Engineer: The target is a PE domain-containing protein from Mycobacterium sp. MFM001: MAISTGQVSVGTTPTKLFTSGPAPISRALVYSSVAAFIGGSAVTSTTGLPIPATTLVEVPLTGAEDDAVYAVVGSGTATVSYFFVA

The starting antibody Fv, numbered sequentially along each chain, is: VH: QVQLVQSGAEVKKPGASVKVSCKASGYTSKYDIMNWVRQATGQGLEWMGGMLEYFDYIGYAQKFQGRVTMTTNTAISTAYMELSSLRSEDTAVYYCVRAHIEVLDGKLILGWGPWGQGTLVTVSS VL: QSVLTQPPSASGTPGQRVTISCSGSSSKIGGGNVSWYQQLPGTAPKLLIYSDDERPSGVPDRFSGSKSGTSASLAIGGLQSEDEADYYCAADDNSENQLIVFGGGTRLTVL

The two are predicted to dock like this:
Amino acid sequence: MAISTGQVSVGTTPTKLFTSGPAPISRALVYSSVAAFIGGSAVTSTTGLPIPATTLVEVPLTGAEDDAVYAVVGSGTATVSYFFVA
Amino acid sequence: QVQLVQSGAEVKKPGASVKVSCKASGYTSKYDIMNWVRQATGQGLEWMGGMLEYFDYIGYAQKFQGRVTMTTNTAISTAYMELSSLRSEDTAVYYCVRAHIEVLDGKLILGWGPWGQGTLVTVSS
Amino acid sequence: QSVLTQPPSASGTPGQRVTISCSGSSSKIGGGNVSWYQQLPGTAPKLLIYSDDERPSGVPDRFSGSKSGTSASLAIGGLQSEDEADYYCAADDNSENQLIVFGGGTRLTVL
Repeated sequence: MAISTGQVSVGTTPTKLFTSGPAPISRALVYSSVAAFIGGSAVTSTTGLPIPATTLVEVPLTGAEDDAVYAVVGSGTATVSYFFVA
Repeated sequence: QVQLVQSGAEVKKPGASVKVSCKASGYTSKYDIMNWVRQATGQGLEWMGGMLEYFDYIGYAQKFQGRVTMTTNTAISTAYMELSSLRSEDTAVYYCVRAHIEVLDGKLILGWGPWGQGTLVTVSS
Repeated sequence: QSVLTQPPSASGTPGQRVTISCSGSSSKIGGGNVSWYQQLPGTAPKLLIYSDDERPSGVPDRFSGSKSGTSASLAIGGLQSEDEADYYCAADDNSENQLIVFGGGTRLTVL
């Protein structure tokens, strides 16, 4: 197992945050300086799981191999950070 | 403020095992990683492994795989490191050290510290 | 043999500026976060610098860190006799089965 962490610049269109590796993961931690919304590749600010600004949020995942997580923000761009163990 | 207090010094013979405890007090997070680092006399620091119970993470350095076991008792905020099949080169001070998830400039990083006071383990015939 | 290479010793006189280098691979130094620890004789290591150049509360501003390419550096300005200690660099990130790796250490003597 290894720790995986990183940052992604996220705008108003779905942006990929991370993909789980060949091993499935069931949860990740996500942080954003502004309100953000996470989900699949079609995520919107009305369909996504809300990530309040400046809040470290635990995000449940499906546990599928190569599971991909996307994010959007309501306007502009923001850096969204993640942390998980795979 | 977090403090880590370790169990006392141990003297062991080659082939034996040792189990060192590390009790945490003060503010802690469920995302904290408890780590073990050793230092042989006059030598440098060597990471042995770490445990983040919340994510079911246990990582052992390759050098210690098969000889080291790390466990916790969360009811008493205590982590344990057990090293088996001891040899004279295992004579060292063993430290526990916390790593916690910290936000720095919007980034998630590991913050290291505090360290425990250290536990001297002496392996001699 | 350490993954991160430090000079085994350094020295200076009170008031001078001393630098201690730490070199490694691009995956450890260039892509990772570098930290520095001070170890006074008979004590546990104490964090001086984290995230390449950040100073925790309580560490004097005469301690500073920097990173360029595959090399990191700790600078100690206004050297004092109490700075006589062992200094270790460390890197985290980009390790599959290793959360942190340490340099071999530098013994600083204050003359």

Analyst: Every structure and outcome here is a model's prediction, plausible but unverified by measurement.

Engineer: Compare the heavy Y57S variant with the starting design, our baseline. Which is predicted to bind more tightly?

Analyst: Neither; they look equivalent, so the baseline stays. In CDR-H2, tyrosine rests against target M1 and V85, which serine hardly reaches. Heavy L52 and light L99 pick up contact with M1, which may compensate.

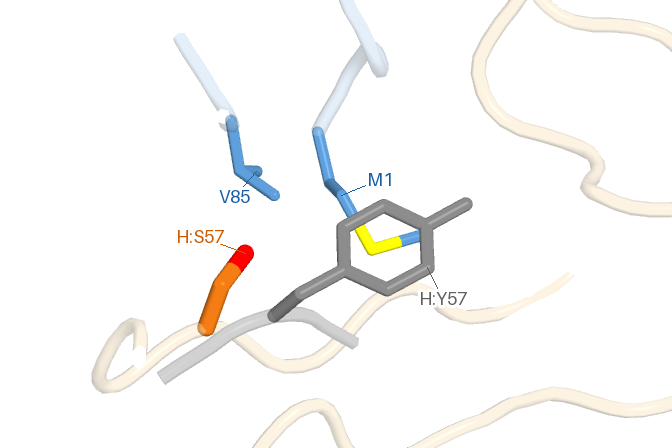
Heavy Y57S near target M1 and V85, with the old side chain gray, the new one orange and target residues blue. Only one of the repeated predictions is pictured each time, with dashes for its possible hydrogen bonds; the discussion ignores those that don't recur across predictions.

Engineer: How would binding shift with heavy G106R, in CDR-H3?

Analyst: It would likely weaken. Glycine's backbone hydrogen-bonds to target Q7 and S81. Arginine reaches S33 and T79 but keeps only the S81 bond. Its charge finds no acidic partner, which may make it costly to bury.

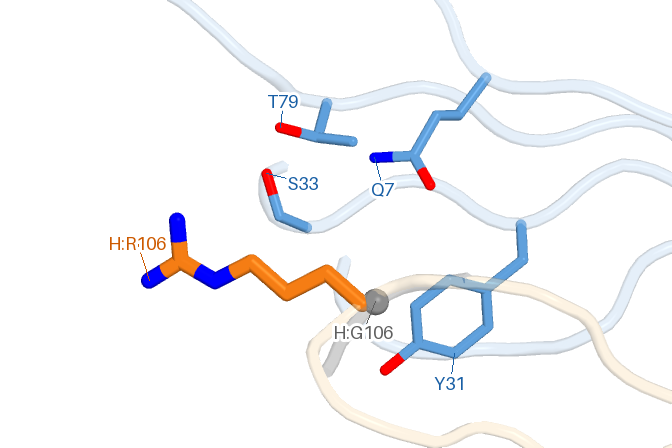
Heavy G106R with target Q7, Y31, S33 and T79.

Engineer: What is the impact of heavy Y54R together with heavy G106F?

Analyst: Predicted binding strength increases, and this becomes the baseline. In CDR-H2, R54 turns tyrosine's hydrogen bond with target E58 into a salt bridge and keeps the backbone bond to R27, despite their like charges. F106 preserves glycine's backbone bonds and lays a ring against target Y31, S33 and T79. Either swap could be responsible.

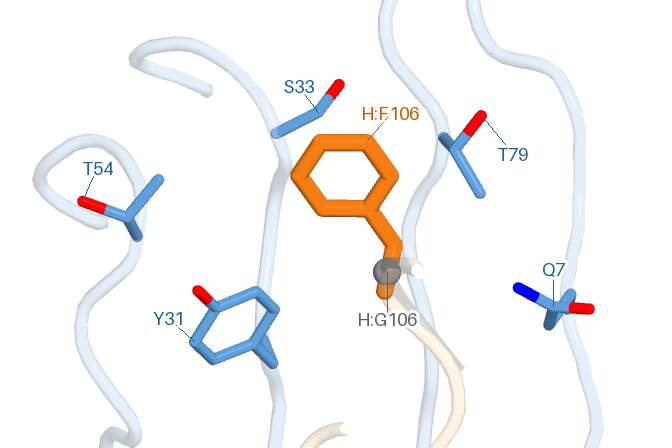
Heavy G106F with target Q7, Y31, S33, T54 and T79.

Engineer: Take heavy E53P, Y57W and D105N with light N94K. Does the variant or the baseline bind more tightly?

Analyst: The variant, by prediction, so all four carry forward. W57 covers target M1, I3 and V85 as tyrosine did, and adds a hydrogen bond to M1's backbone. In CDR-L3, K94 lies against I3 and T5, where asparagine only grazed A2 and I3. Light E96 also gains a bond to M1's backbone. Heavy 53 and 105 make little or no contact, before or after. A better hold on the target's N-terminus may explain the gain, though no swap is isolated.

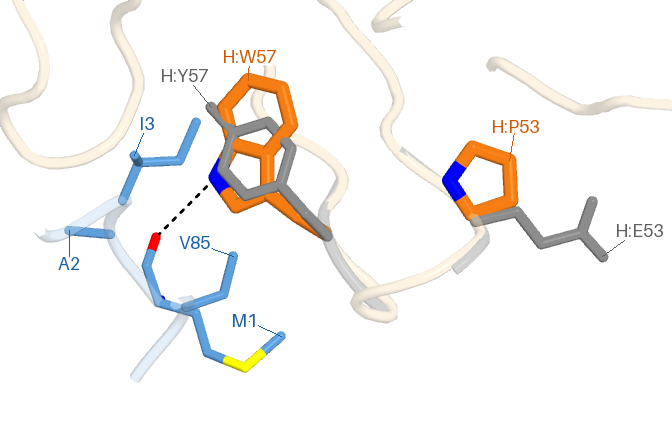
Heavy Y57W and E53P with target M1, A2, I3 and V85.

Engineer: How would binding respond to heavy R54N and W57Y?

Analyst: It would likely weaken. N54 keeps the backbone bond to target R27 but loses the E58 salt bridge, which heavy K30 takes up. Y57 retains the packing without tryptophan's bond to M1. Both losses could contribute.

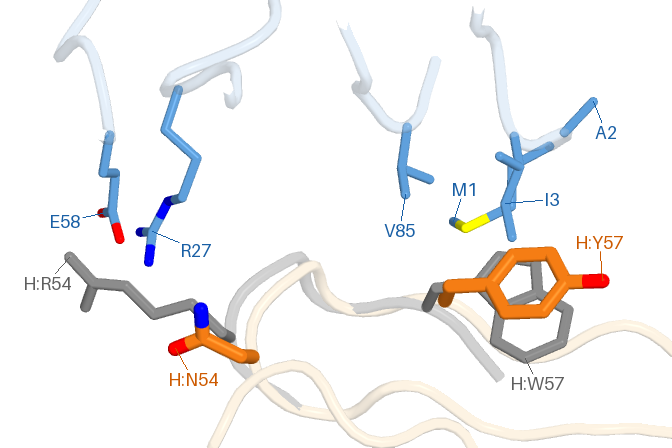
Heavy W57Y and R54N with target M1, A2, I3, R27, E58 and V85.

Engineer: What do heavy R54W and V103M do to binding strength?

Analyst: It decreases sharply in the prediction. W54 lies against target R27, L29 and E58 but cannot form a salt bridge. In CDR-H3, M103 adds target L56 to valine's contact with target Y31. The lost charge may matter, but the contacts don't explain so large a drop.

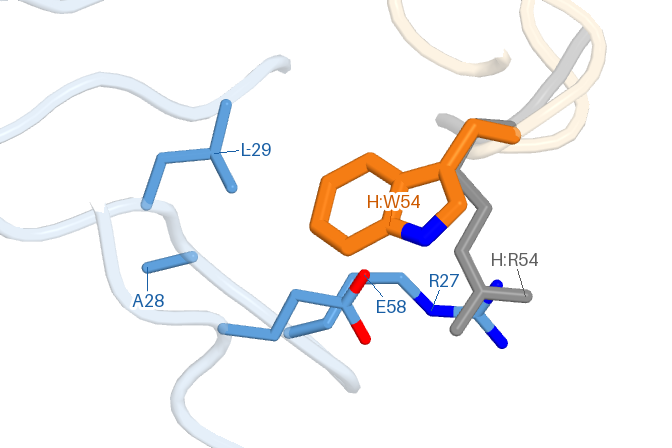
Heavy R54W with target R27, A28, L29 and E58.

Engineer: Compare the baseline with heavy F55I plus L108T. Which holds the target more tightly?

Analyst: The baseline is predicted to, by a wide margin. Its F55 spans target R27, L29 and F83 through V85, while L108 sits against L56 and S81 through F83. The variant has no reliable placement, so its contacts are unknown. Shrinking both side chains plausibly strips much of the hydrophobic cover from these strands.

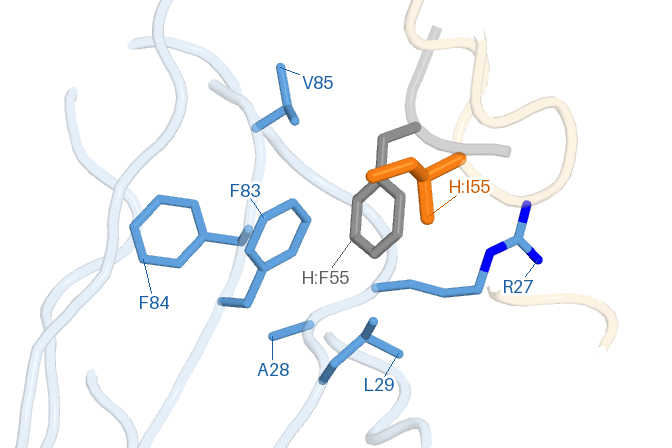
Heavy F55I with target R27, A28, L29, F83, F84 and V85.

Engineer: How would binding shift with heavy L108G alone?

Analyst: It would likely weaken. Glycine keeps none of leucine's packing, and heavy W57 also loses its hold on target M1. This suggests that a side chain at 108 helps seat the wider interface.

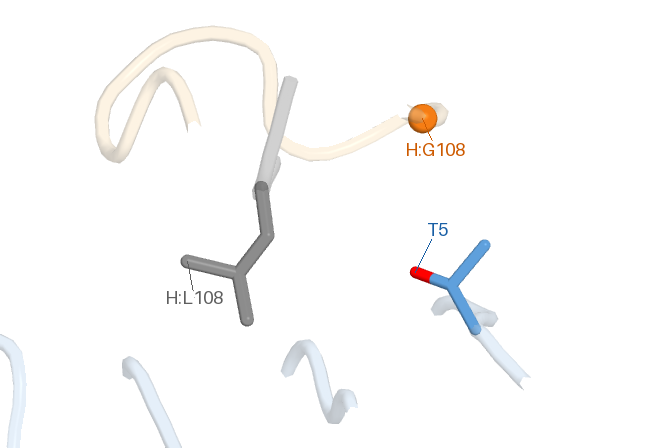
Heavy L108G near target T5, with the old binder overlaid on the new pose.

Engineer: What is the impact of light E96D?

Analyst: Predicted binding strength is essentially unaffected, and E96 stays. The shorter aspartate still hydrogen-bonds to target M1's backbone but no longer packs against that residue, a contact that seems dispensable.

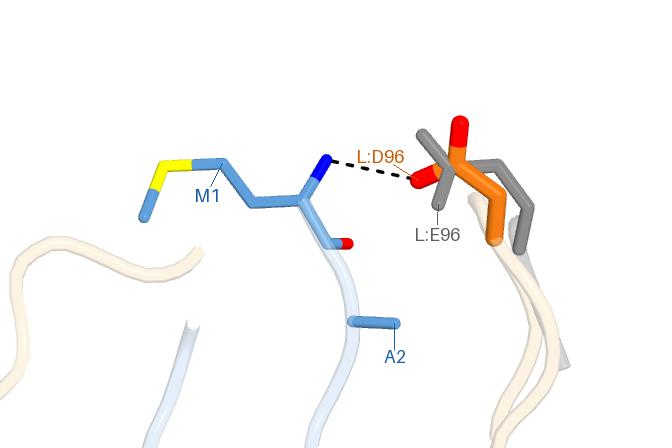
Light E96D with target M1 and A2.

Engineer: Which binds more tightly, the heavy R54M variant or the baseline?

Analyst: The baseline, according to the prediction. Methionine keeps the backbone bond to target R27 and touches L29 and E58, but is uncharged. Heavy Y31 loses its E58 contacts too. Heavy K30 again pairs with E58, apparently without making up for arginine.

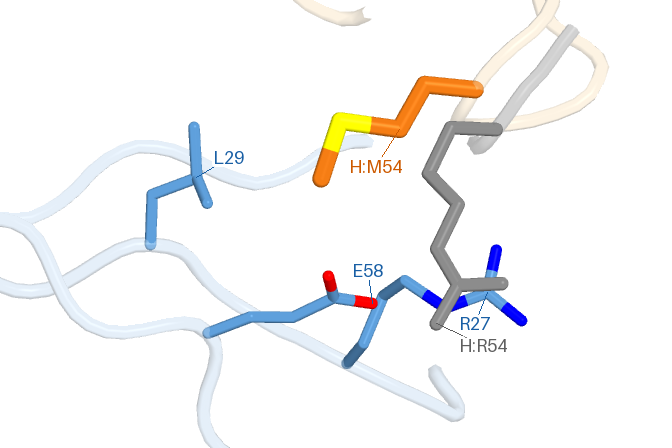
Heavy R54M with target R27, L29 and E58.

Engineer: How would binding change with heavy F55V and light E96D?

Analyst: It would likely weaken. Valine touches only target R27, giving up phenylalanine's reach over L29 and F83 through V85. Light D96 merely brushes A2, and the bonds from heavy R54 to R27 and heavy W57 to M1 disappear. Since E96D alone was neutral, the missing ring is the likelier cause.

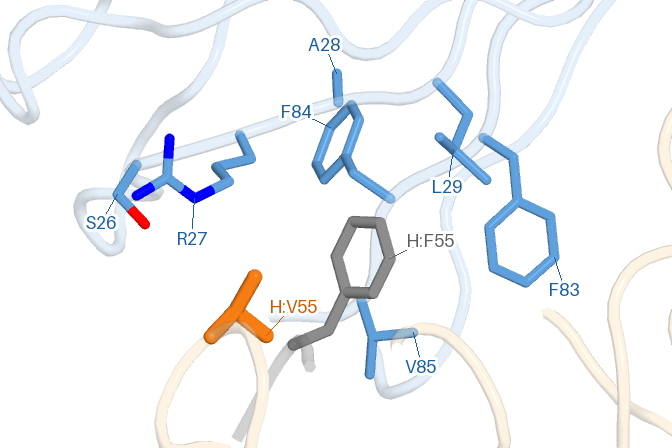
Heavy F55V with target S26, R27, A28, L29, F83, F84 and V85.

Engineer: What is the effect of heavy Y31R, N105S and L108F with light K94R?

Analyst: Predicted binding strength barely moves, so the baseline stands. F108 adds target L29, V30 and Y31 to leucine's contacts. In CDR-H1, however, R31 loses tyrosine's hydrogen bond to target E58. Light R94 slips off I3 and scarcely meets T5, while heavy 105 stays peripheral. Gains and losses may cancel.

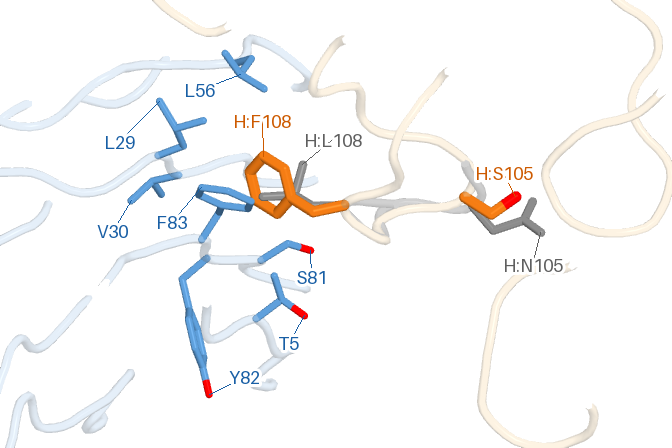
Heavy L108F and N105S with target T5, L29, V30, L56, S81, Y82 and F83.

Engineer: Compare the baseline with heavy Y31I, L52Q and F55Q plus light L99V. Which binds more tightly?

Analyst: The baseline is expected to. Polar Q55 makes no lasting contact where phenylalanine covered a largely hydrophobic patch. Heavy 52 shifts from target F83 to V85, and heavy I31 keeps L29 but loses E58. Light 99 only skims I3 either way. The loss at 55 fits the earlier variants, but the blame can't be separated.

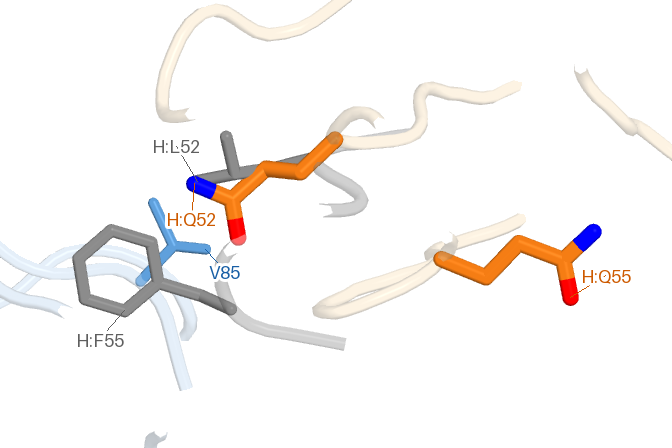
Heavy F55Q and L52Q near target V85, with the old binder overlaid on the new pose.

Engineer: How would binding shift with heavy L108F by itself?

Analyst: It would probably strengthen, and this becomes the baseline. The ring keeps leucine's contacts with target L56, S81, Y82 and F83 and extends across L29, V30 and Y31. That broader cover seems to outweigh heavy F106 losing its bond to Q7 and heavy F55 leaving F84. It also suggests that the accompanying swaps masked its benefit earlier.

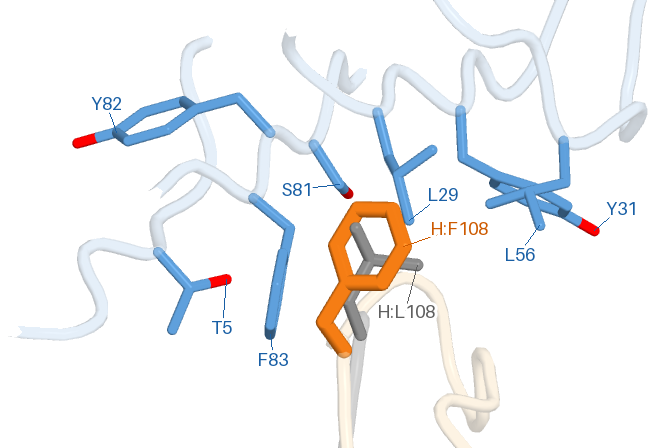
Heavy L108F with target T5, L29, Y31, L56, S81, Y82 and F83.

Engineer: What is the impact of heavy Y31F and F106L?

Analyst: Predicted binding strength is about the same, so neither is kept. Heavy F31 retains the packing on target L29, L56 and E58 but loses the hydrogen bond, while heavy K30 pairs with E58. Like phenylalanine, L106 contacts target Y31 and S33 and bonds to S81 through its backbone; it also reaches T79. Nonpolar bulk may suffice there.

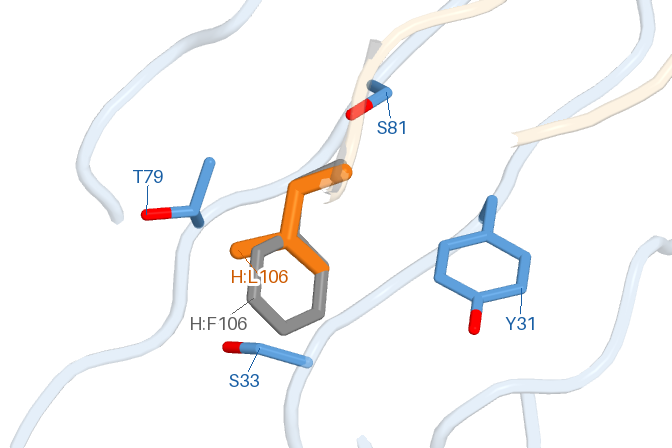
Heavy F106L with target Y31, S33, T79 and S81.

Engineer: Which design is best overall?

Analyst: The one carrying heavy E53P, Y54R, Y57W, D105N, G106F and L108F with light N94K. It has a confidently modelled interface and is predicted to bind far better than the start: VH: QVQLVQSGAEVKKPGASVKVSCKASGYTSKYDIMNWVRQATGQGLEWMGGMLPRFDWIGYAQKFQGRVTMTTNTAISTAYMELSSLRSEDTAVYYCVRAHIEVLNFKFILGWGPWGQGTLVTVSS VL: QSVLTQPPSASGTPGQRVTISCSGSSSKIGGGNVSWYQQLPGTAPKLLIYSDDERPSGVPDRFSGSKSGTSASLAIGGLQSEDEADYYCAADDKSENQLIVFGGGTRLTVL

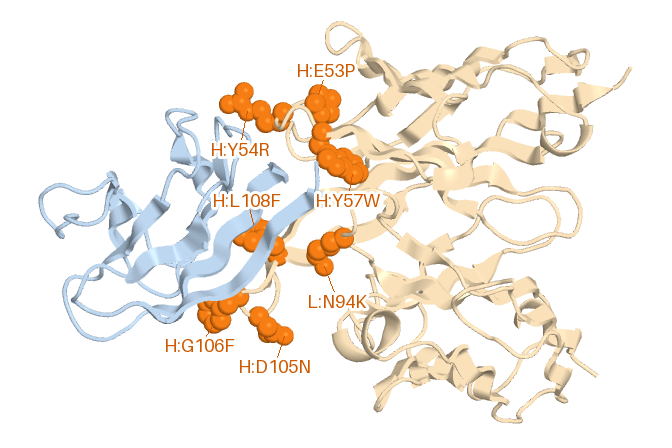
The final complex, target pale blue and binder pale orange, with side chains that differ from the start as orange spheres.

Engineer: What does this target want from a binder?

Analyst: The predictions favor broad hydrophobic cover of the strands bearing target L29, Y31, F83 and V85, with phenylalanines at heavy 55 and 108. Beside that patch they favor arginine at heavy 54, paired with target E58. Heavy 106 suits phenylalanine or leucine, with its backbone bonded to target S81. Heavy W57 and light K94 may help near the target's N-terminus, though neither is isolated, and light 96 accepts either acidic residue.

They argue against smaller or polar side chains at heavy 55, anything smaller than leucine at heavy 108, and arginine at heavy 106. Replacing heavy R54 with asparagine, methionine or tryptophan also looks unfavorable, even when a nearby lysine takes over the salt bridge.